# Nanobody variants against an Enterococcus MazF family protein

The target was a protein of the MazF family toxin-antitoxin system from Enterococcus.

Target sequence: MIRQNDVLILYIPFNDAAGRGKMRPALFVQRTHSGVKVFRITSKYATKSAKIQKRYYKIKDWKEAGLNKPSWIDIGESASFDLENFSPKKIGTLSTNDINSLAEFIEKYTG

Starting nanobody sequence: QLQLVESGGGLVQAGGSLRLSCTASGRTAFMGWFRQGPGKEREFVASIWLFLGTTYYADSVKGRFTISRDNAKNTLYLQMNSLKSEDTAVYYCAKAKRSSMFKDGQSVDDIDVWGKGTRVTVSS

In silico complex, binder last:
Amino acid sequence: MIRQNDVLILYIPFNDAAGRGKMRPALFVQRTHSGVKVFRITSKYATKSAKIQKRYYKIKDWKEAGLNKPSWIDIGESASFDLENFSPKKIGTLSTNDINSLAEFIEKYTG
Amino acid sequence: QLQLVESGGGLVQAGGSLRLSCTASGRTAFMGWFRQGPGKEREFVASIWLFLGTTYYADSVKGRFTISRDNAKNTLYLQMNSLKSEDTAVYYCAKAKRSSMFKDGQSVDDIDVWGKGTRVTVSS
């Protein structure tokens, strides 16, 4: 069973591609009425603009979270998934250190 | 220091409506409404995550109450419709602790700033 703060592998559609997408990691943020909200996780940071980089939280304990390389959480792009149509695979859970630091990061970003 | 000021309480007949307002003196990401009825403990009513816009409601108010915000005025609203005598309470605006992020609702233990309260009395 998946829960908040789990790191999942899901099929995430491309923004501009009908019926196409990519399996990628995401953070389970909140359960919604129809499914879940996630933040996308990426290892691609250095090639992003400074504006985009400001919304990327660097995961401190990425290996403990089930990731195989340094990764960032994009808090600027949430996505919603209907669990009836998707079967996510849990690969880990954020450490307590990362949960607290991410919460602080989000507060500063919105402040 | 963050301050929360509620208004809009009063006396209303059962079946009626009221709109509560809460003005915050500064920015905050997590806000909600709690209430305390006579002889009862303070209980959760509704909350909103301003960052994601997600809302949560206690089962007792679902479909009757609507939480919303005006970001330009730093004002939180609670629209209360179809009021019942059991809705009689002091209503408190609240700001949740950062550590309560990612919860599907709030408890009193999740709150670090309370407003002064506004009294709502629903008469039969």

None of these binders was made or assayed, so every structure and every effect on binding is a prediction.

## The CDR2 and CDR3 loops

Step 1 made the binder changes F51V in CDR2 and R98K in CDR3 (numbering is sequential along each chain), and ranked worse than the starting design. Valine removed an aromatic ring, while lysine kept the positive charge but offered fewer hydrogen bond donors. Neither design could be placed reliably on the target, so contacts could not explain the result.

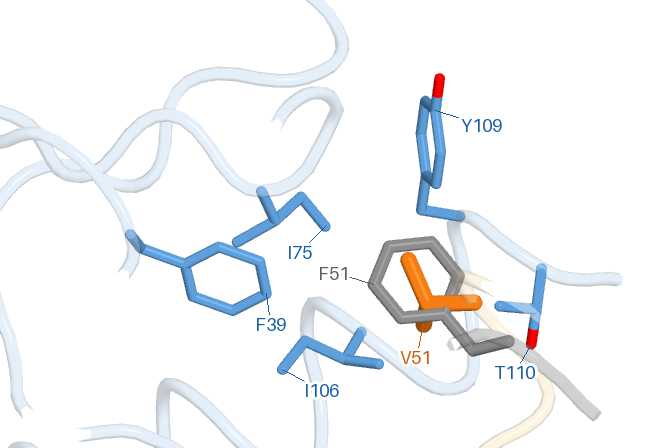
F51V with target F39, I75, I106, Y109 and T110, showing the old side chain in gray, the new one in orange and target residues in blue. These views use one predicted model apiece and draw its polar contacts as dashes; the text counts only contacts that most of the models share.

Step 2 paired W49D in CDR2 with D104Y in CDR3 and was predicted to be neutral. One loop traded an aromatic residue for an acid, and the other did the reverse. With the binding mode still uncertain, this said little about either site, and the start remained the working design.

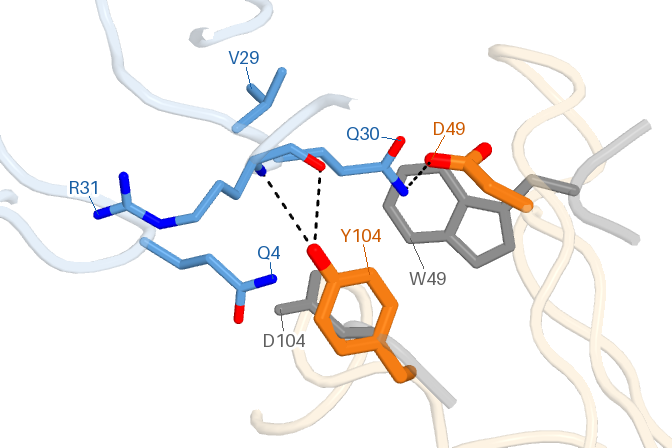
W49D and D104Y with target Q4, V29, Q30 and R31.

With F51W and the CDR3 change F102L in step 3, the modelled interface deteriorated. Both positions stayed hydrophobic, but one ring grew and the other gave way to a branched chain. Shape may have mattered, although there was no dependable model in which to check.

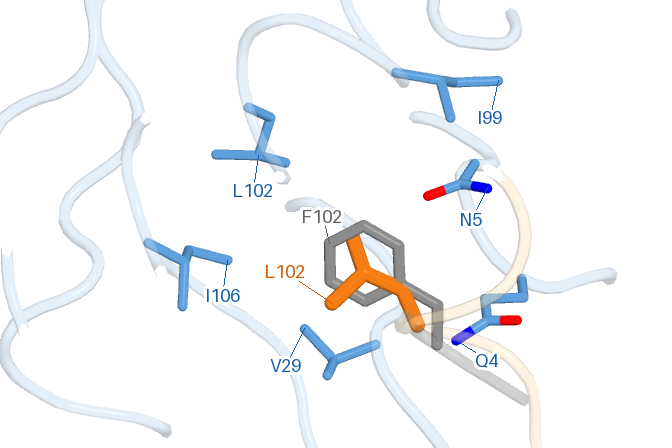
F102L with target Q4, N5, V29, L102 and I106.

Step 4, W49Y with K103E, was predicted to be deleterious. It put a smaller aromatic residue in CDR2 and reversed a charge in CDR3. The binder's placement remained unresolved, and neither change could be singled out.

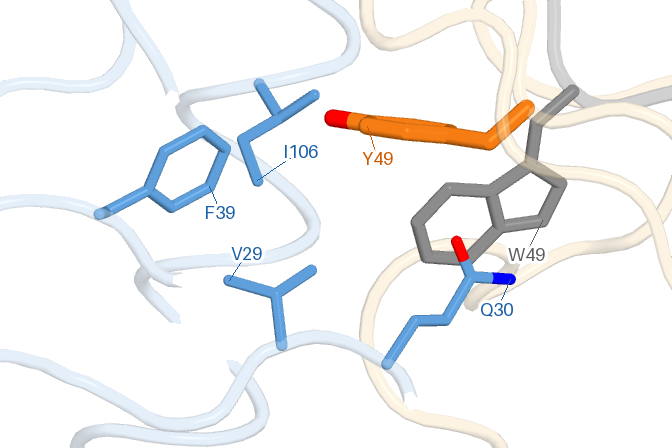
W49Y with target V29, Q30, F39 and I106.

Step 5 introduced L52Q and K103Q, and the variant ranked worse. Neutral, polar glutamine replaced both a hydrophobic residue in CDR2 and a positive one in CDR3. No trustworthy contacts were available to show which mattered.

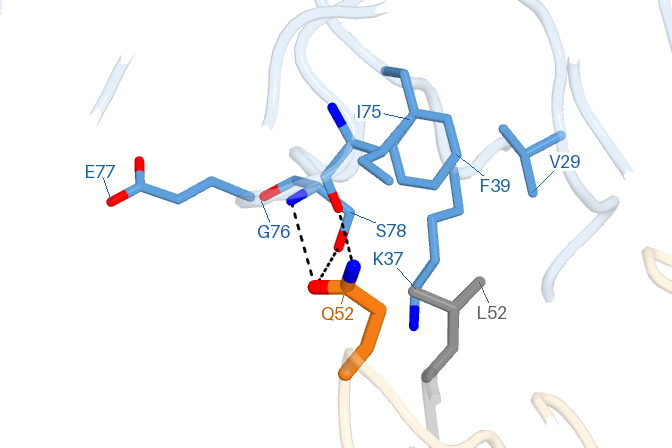
L52Q with target K37, F39, I75 and S78.

In step 6, L52S and M101D were together predicted to be deleterious. Each loop lost a hydrophobic side chain, perhaps leaving less surface suited to burial, but the docking was too uncertain to confirm this. The working design was still the starting sequence.

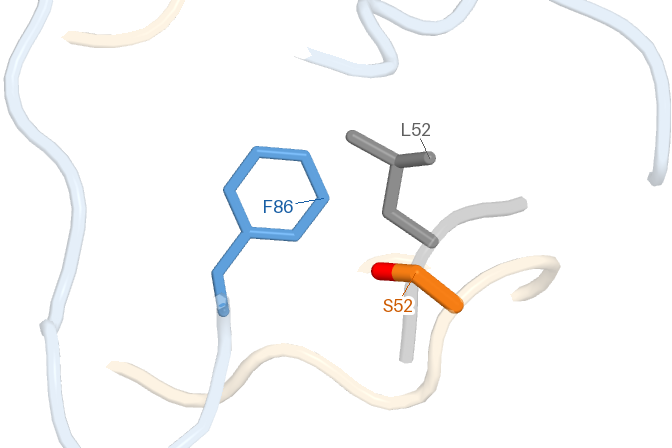
L52S with target F86, the old binder laid onto the new pose.

Step 7 combined W49F with R98P, and the modelled interface improved. The binder now adopted a credible pose, with F49 resting against target Q30 and P98 just grazing target A103. Phenylalanine may have fitted more easily than the larger tryptophan, or proline may have restricted CDR3 usefully; this step could not separate the two. Both changes entered the working design.

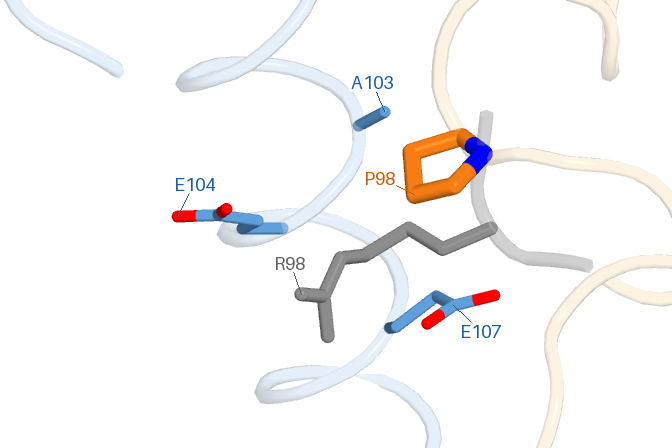
R98P with target A103, E104 and E107.

## Along the target's C-terminal helix

Step 8 tried R27M in CDR1 with P98A and ranked worse than the new working design. Binder R27 had lain against G111 at the end of the target chain, while P98 had made only its light contact with target A103. The variant had no reliable placement. Losing either the reach of arginine or the stiffness of proline could have contributed.

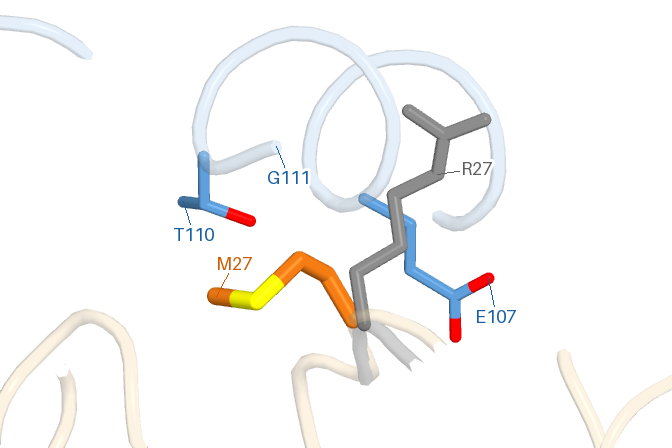
R27M with target E107, T110 and G111.

In step 9, F51E came with K95I at the base of CDR3, and the modelled interface deteriorated sharply. Binder F51 had nestled among target F39, I75, I106, Y109 and T110, a largely hydrophobic patch, and binder K95 had formed a salt bridge with target E107. The variant no longer docked convincingly. Burying a carboxylate in such a patch is costly, and isoleucine cannot pair with an acid, so either change was a plausible cause.

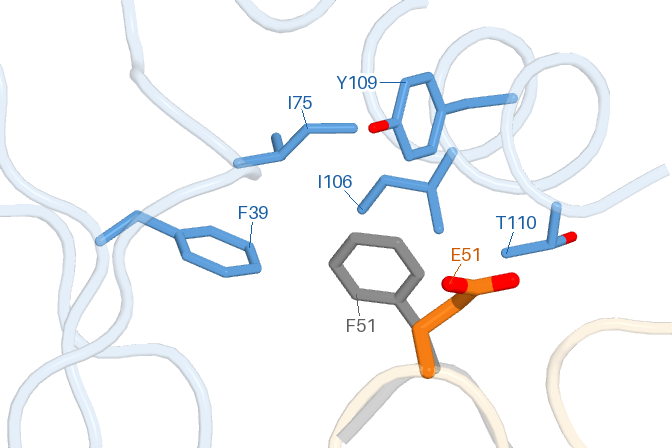
F51E with target F39, I75, I106, Y109 and T110, the variant laid onto the earlier design's pose.

Step 10, A29L in CDR1 with D104T, ranked about level with the working design. Binder A29 had touched target E107 and hydrogen bonded to it through the backbone. Leucine lost that bond but spread across target I106, E107 and T110. Binder D104 had hydrogen bonded to target Q4, whereas threonine only brushed target Q4 and R31. Binder R27 also left target G111, and binder Y56 lost its hydrogen bond to the backbone of target R31. The added packing may have offset these losses, and neither change was kept.

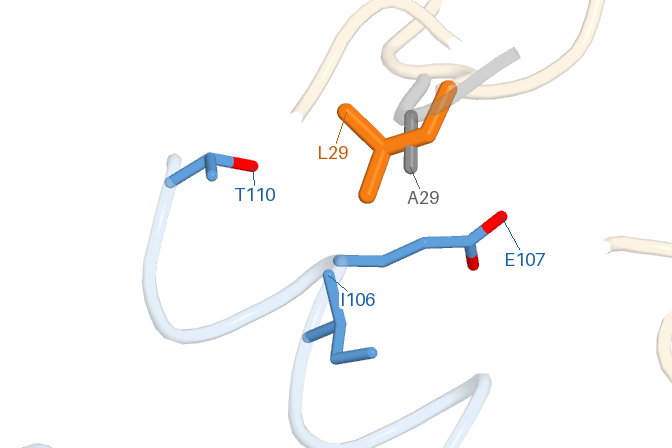
A29L with target I106, E107 and T110.

The CDR3 changes S99Y and K103G, in step 11, were predicted to be strongly deleterious. Binder S99 had only skimmed target I99 and N100, and binder K103 had scarcely reached target Q4, yet the variant lacked a well-defined pose. Such faint contacts did not explain so large an effect. Tyrosine may have been too bulky beside the helix, or glycine may have loosened the loop.

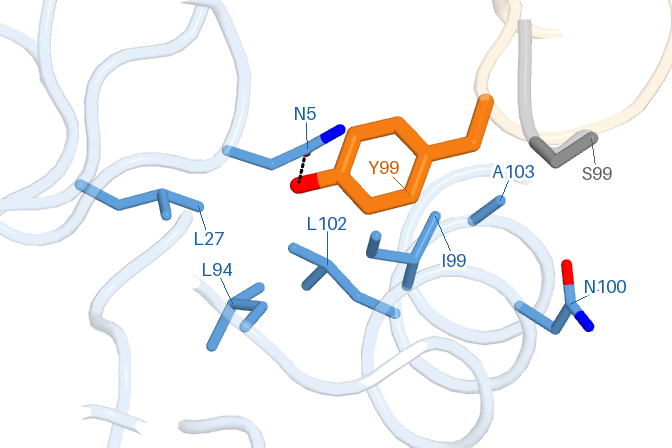
S99Y with target N5, L27, I99, N100, L102 and A103.

## Around the target's strands

Step 12 made T54D in CDR2 along with S99G, and ranked far worse. Binder T54 had both packed against target Q30 and hydrogen bonded to it, and after the changes the binder could not be positioned with confidence. Aspartate lacks threonine's methyl group and donor hydroxyl, while glycine adds flexibility. Both replacements of binder S99 had fared badly, which hinted at a role in loop shape, but neither was tried alone.

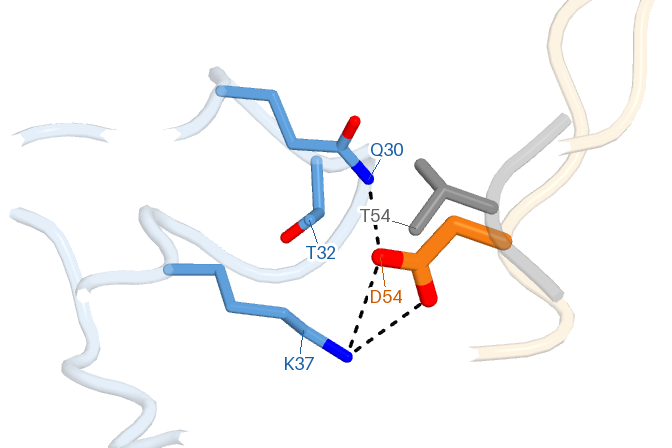
T54D with target Q30, T32 and K37.

The modelled interface deteriorated greatly in step 13, which joined Y56Q, at the end of CDR2, to F102T. Binder Y56 had hydrogen bonded to the backbone of target R31. Binder F102 had packed among target Q4, V29, L102 and I106, with a backbone hydrogen bond to that same Q4. No secure pose remained. Threonine probably could not fill the space between strand and helix as the ring had, though the lost tyrosine may also have counted.

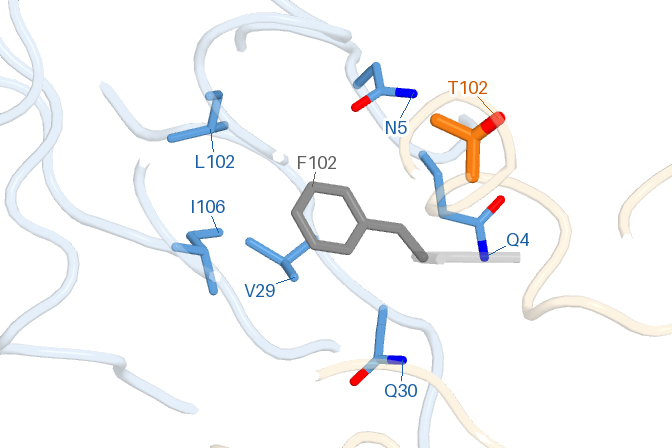
F102T with target Q4, V29, L102 and I106, the variant laid onto the earlier design's pose.

Step 14, F51P with T54N, was predicted to be deleterious. Of the patch that binder F51 had covered, proline reached only target I106. Asparagine kept the packing and hydrogen bond with target Q30 and added both with target K37. Elsewhere, binder L52 met target S78, and the backbone hydrogen bond to target Q4 passed from binder F102 to S99. Binder F49 lost its contact with target Q30, as did binder Y56 with target R31. The new contacts apparently did not make up for the losses, which included much aromatic packing.

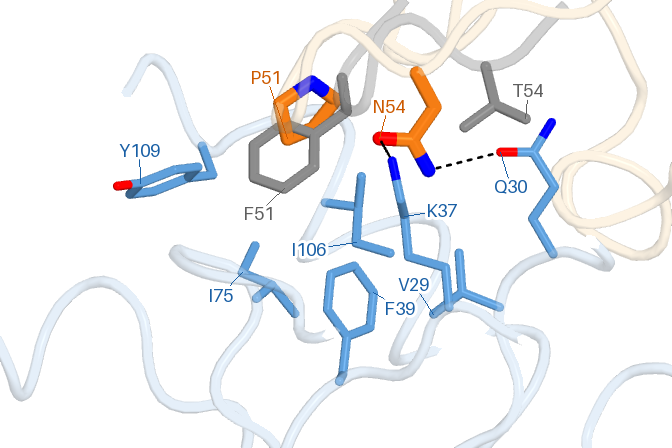
F51P and T54N with target Q30, K37, F39, I75, I106 and Y109.

Step 15 shortened two aromatic residues through F49V and Y56N, and the result ranked worse. Binder F49 had leaned on target Q30, and binder Y56 had reached the backbone of target R31. The smaller side chains may have fallen short of this strand, although the new pose was too doubtful to tell. The working design remained that of step 7.

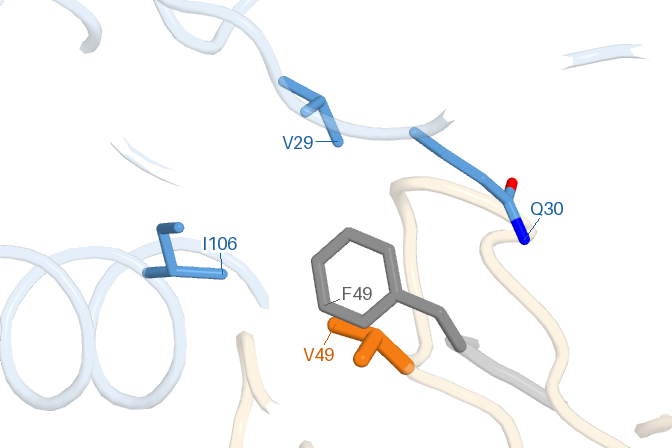
F49V with target V29, Q30 and I106.

## The helix face and neighbouring loops

Step 16 made P98R, restoring the starting residue, together with D104L, and was predicted to be beneficial. Where proline had hardly met target A103, arginine lay along target A103, E104 and E107 and formed salt bridges with both glutamates. A long, positive side chain suits this acidic face of the helix.

Binder L104 gave up the aspartate's hydrogen bond to target Q4 and settled against target T32. Binder M101 gained contact with target I106, and binder F102 with target N5. The backbone hydrogen bond of binder F102 moved from target Q4 to Q30, while binder Y56 lost its bond to target R31. The salt bridges offered a likely explanation for the gain, though their effect was not isolated. Both changes were carried forward.

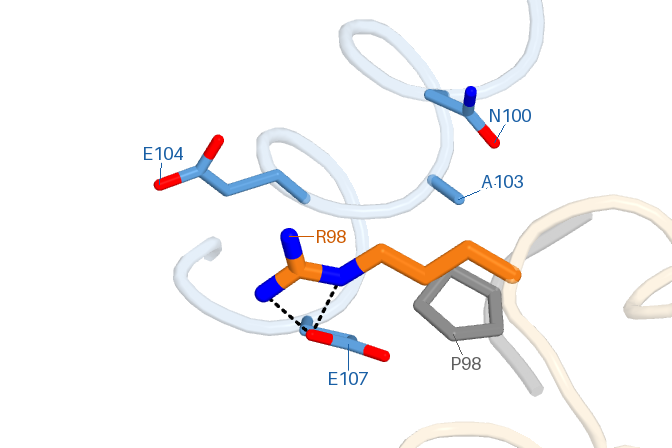
P98R with target N100, A103, E104 and E107.

Step 17 combined the reversal L104D with Q106L, also in CDR3, and ranked better. Binder D104 only brushed target Q4 and R31, in place of leucine's packing on target T32. Neither glutamine nor leucine at binder position 106 kept a consistent contact with the target. Binder T54 shifted its packing from target Q30 to K37, and binder F102 lost its backbone bond to target Q30. These contacts did not explain the gain, which may have come indirectly through loop conformation. The working design took both changes.

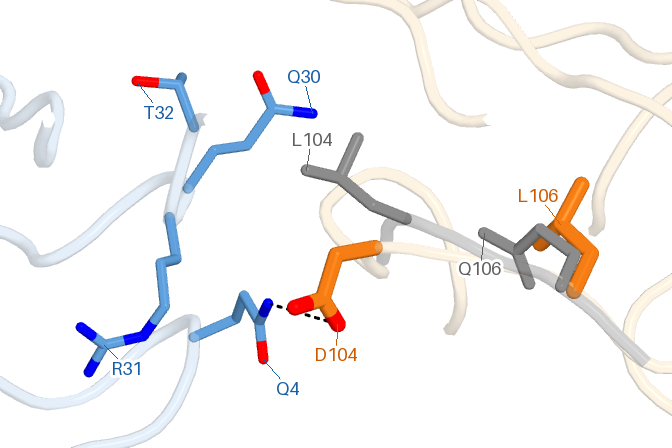
L104D and Q106L with target Q4, Q30, R31 and T32.

With F51P and D104L in step 18, the modelled interface deteriorated severely. Proline retained contact with target I106 and T110 but lost target F39, I75 and Y109. Leucine at binder position 104 made the same glancing contacts as aspartate. Binder L52 picked up target K37 and S78, and binder T54 moved back from target K37 to Q30. As in step 14, the missing ring was the most visible cause, although D104L also undid part of step 17. Neither change was kept.

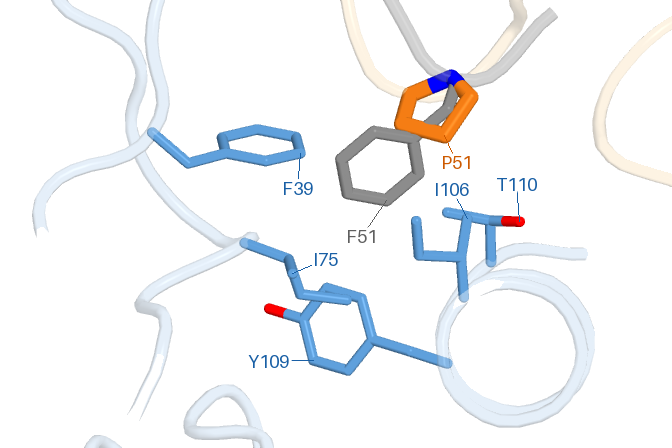
F51P with target F39, I75, I106, Y109 and T110.

## The whole interface

The best design overall came from step 17: QLQLVESGGGLVQAGGSLRLSCTASGRTAFMGWFRQGPGKEREFVASIFLFLGTTYYADSVKGRFTISRDNAKNTLYLQMNSLKSEDTAVYYCAKAKRSSMFKDGLSVDDIDVWGKGTRVTVSS

It ranked far better than the start, and its interface was predicted with moderate confidence. Because binder positions 98 and 104 had returned to their original residues, it differed from the start only by W49F and Q106L.

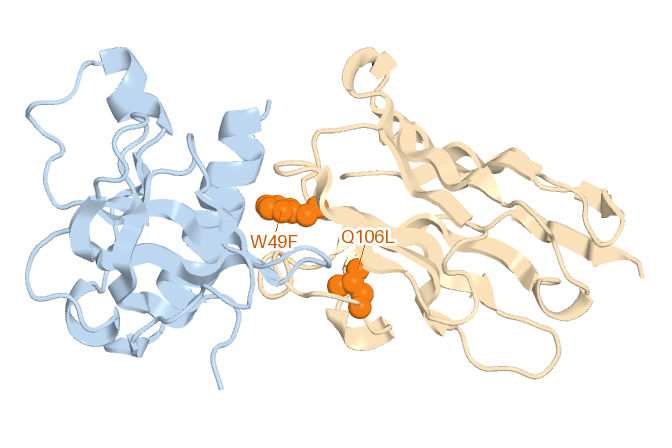
The final complex, with the target in pale blue, the binder in pale orange and the side chains that differ from the start as orange spheres.

Against this target, the predictions favored phenylalanines at binder positions 49, 51 and 102, all touching target I106 in the final model. F51 also covered target F39, I75, Y109 and T110, while F49 lay against target Q30. Binder F102 reached target Q4, N5, V29 and L102, and in this model again showed its backbone hydrogen bond to target Q4. Hydrophobic binder residues L52 and M101 extended the packing onto target F39 and the helix, respectively.

Around this core, the favored design offered positive side chains to the helix: binder K95 paired with target E107, and binder R98 with target E104 and E107. Binder T54 supplied a small polar partner for target Q30, while binder R27 and A29 rested on target G111 and E107. Leucine at binder position 106 accompanied a predicted gain without any steady contact.

The predictions disfavored variants that put a charge, a proline or a differently sized side chain at binder position 51, removed the ring at 102, made 52 polar, shortened Y56, or replaced K95, S99 or K103. All these changes came in pairs, so each warning is an inference. The best supported was to keep phenylalanine at binder position 51, since every variant that replaced it ranked worse.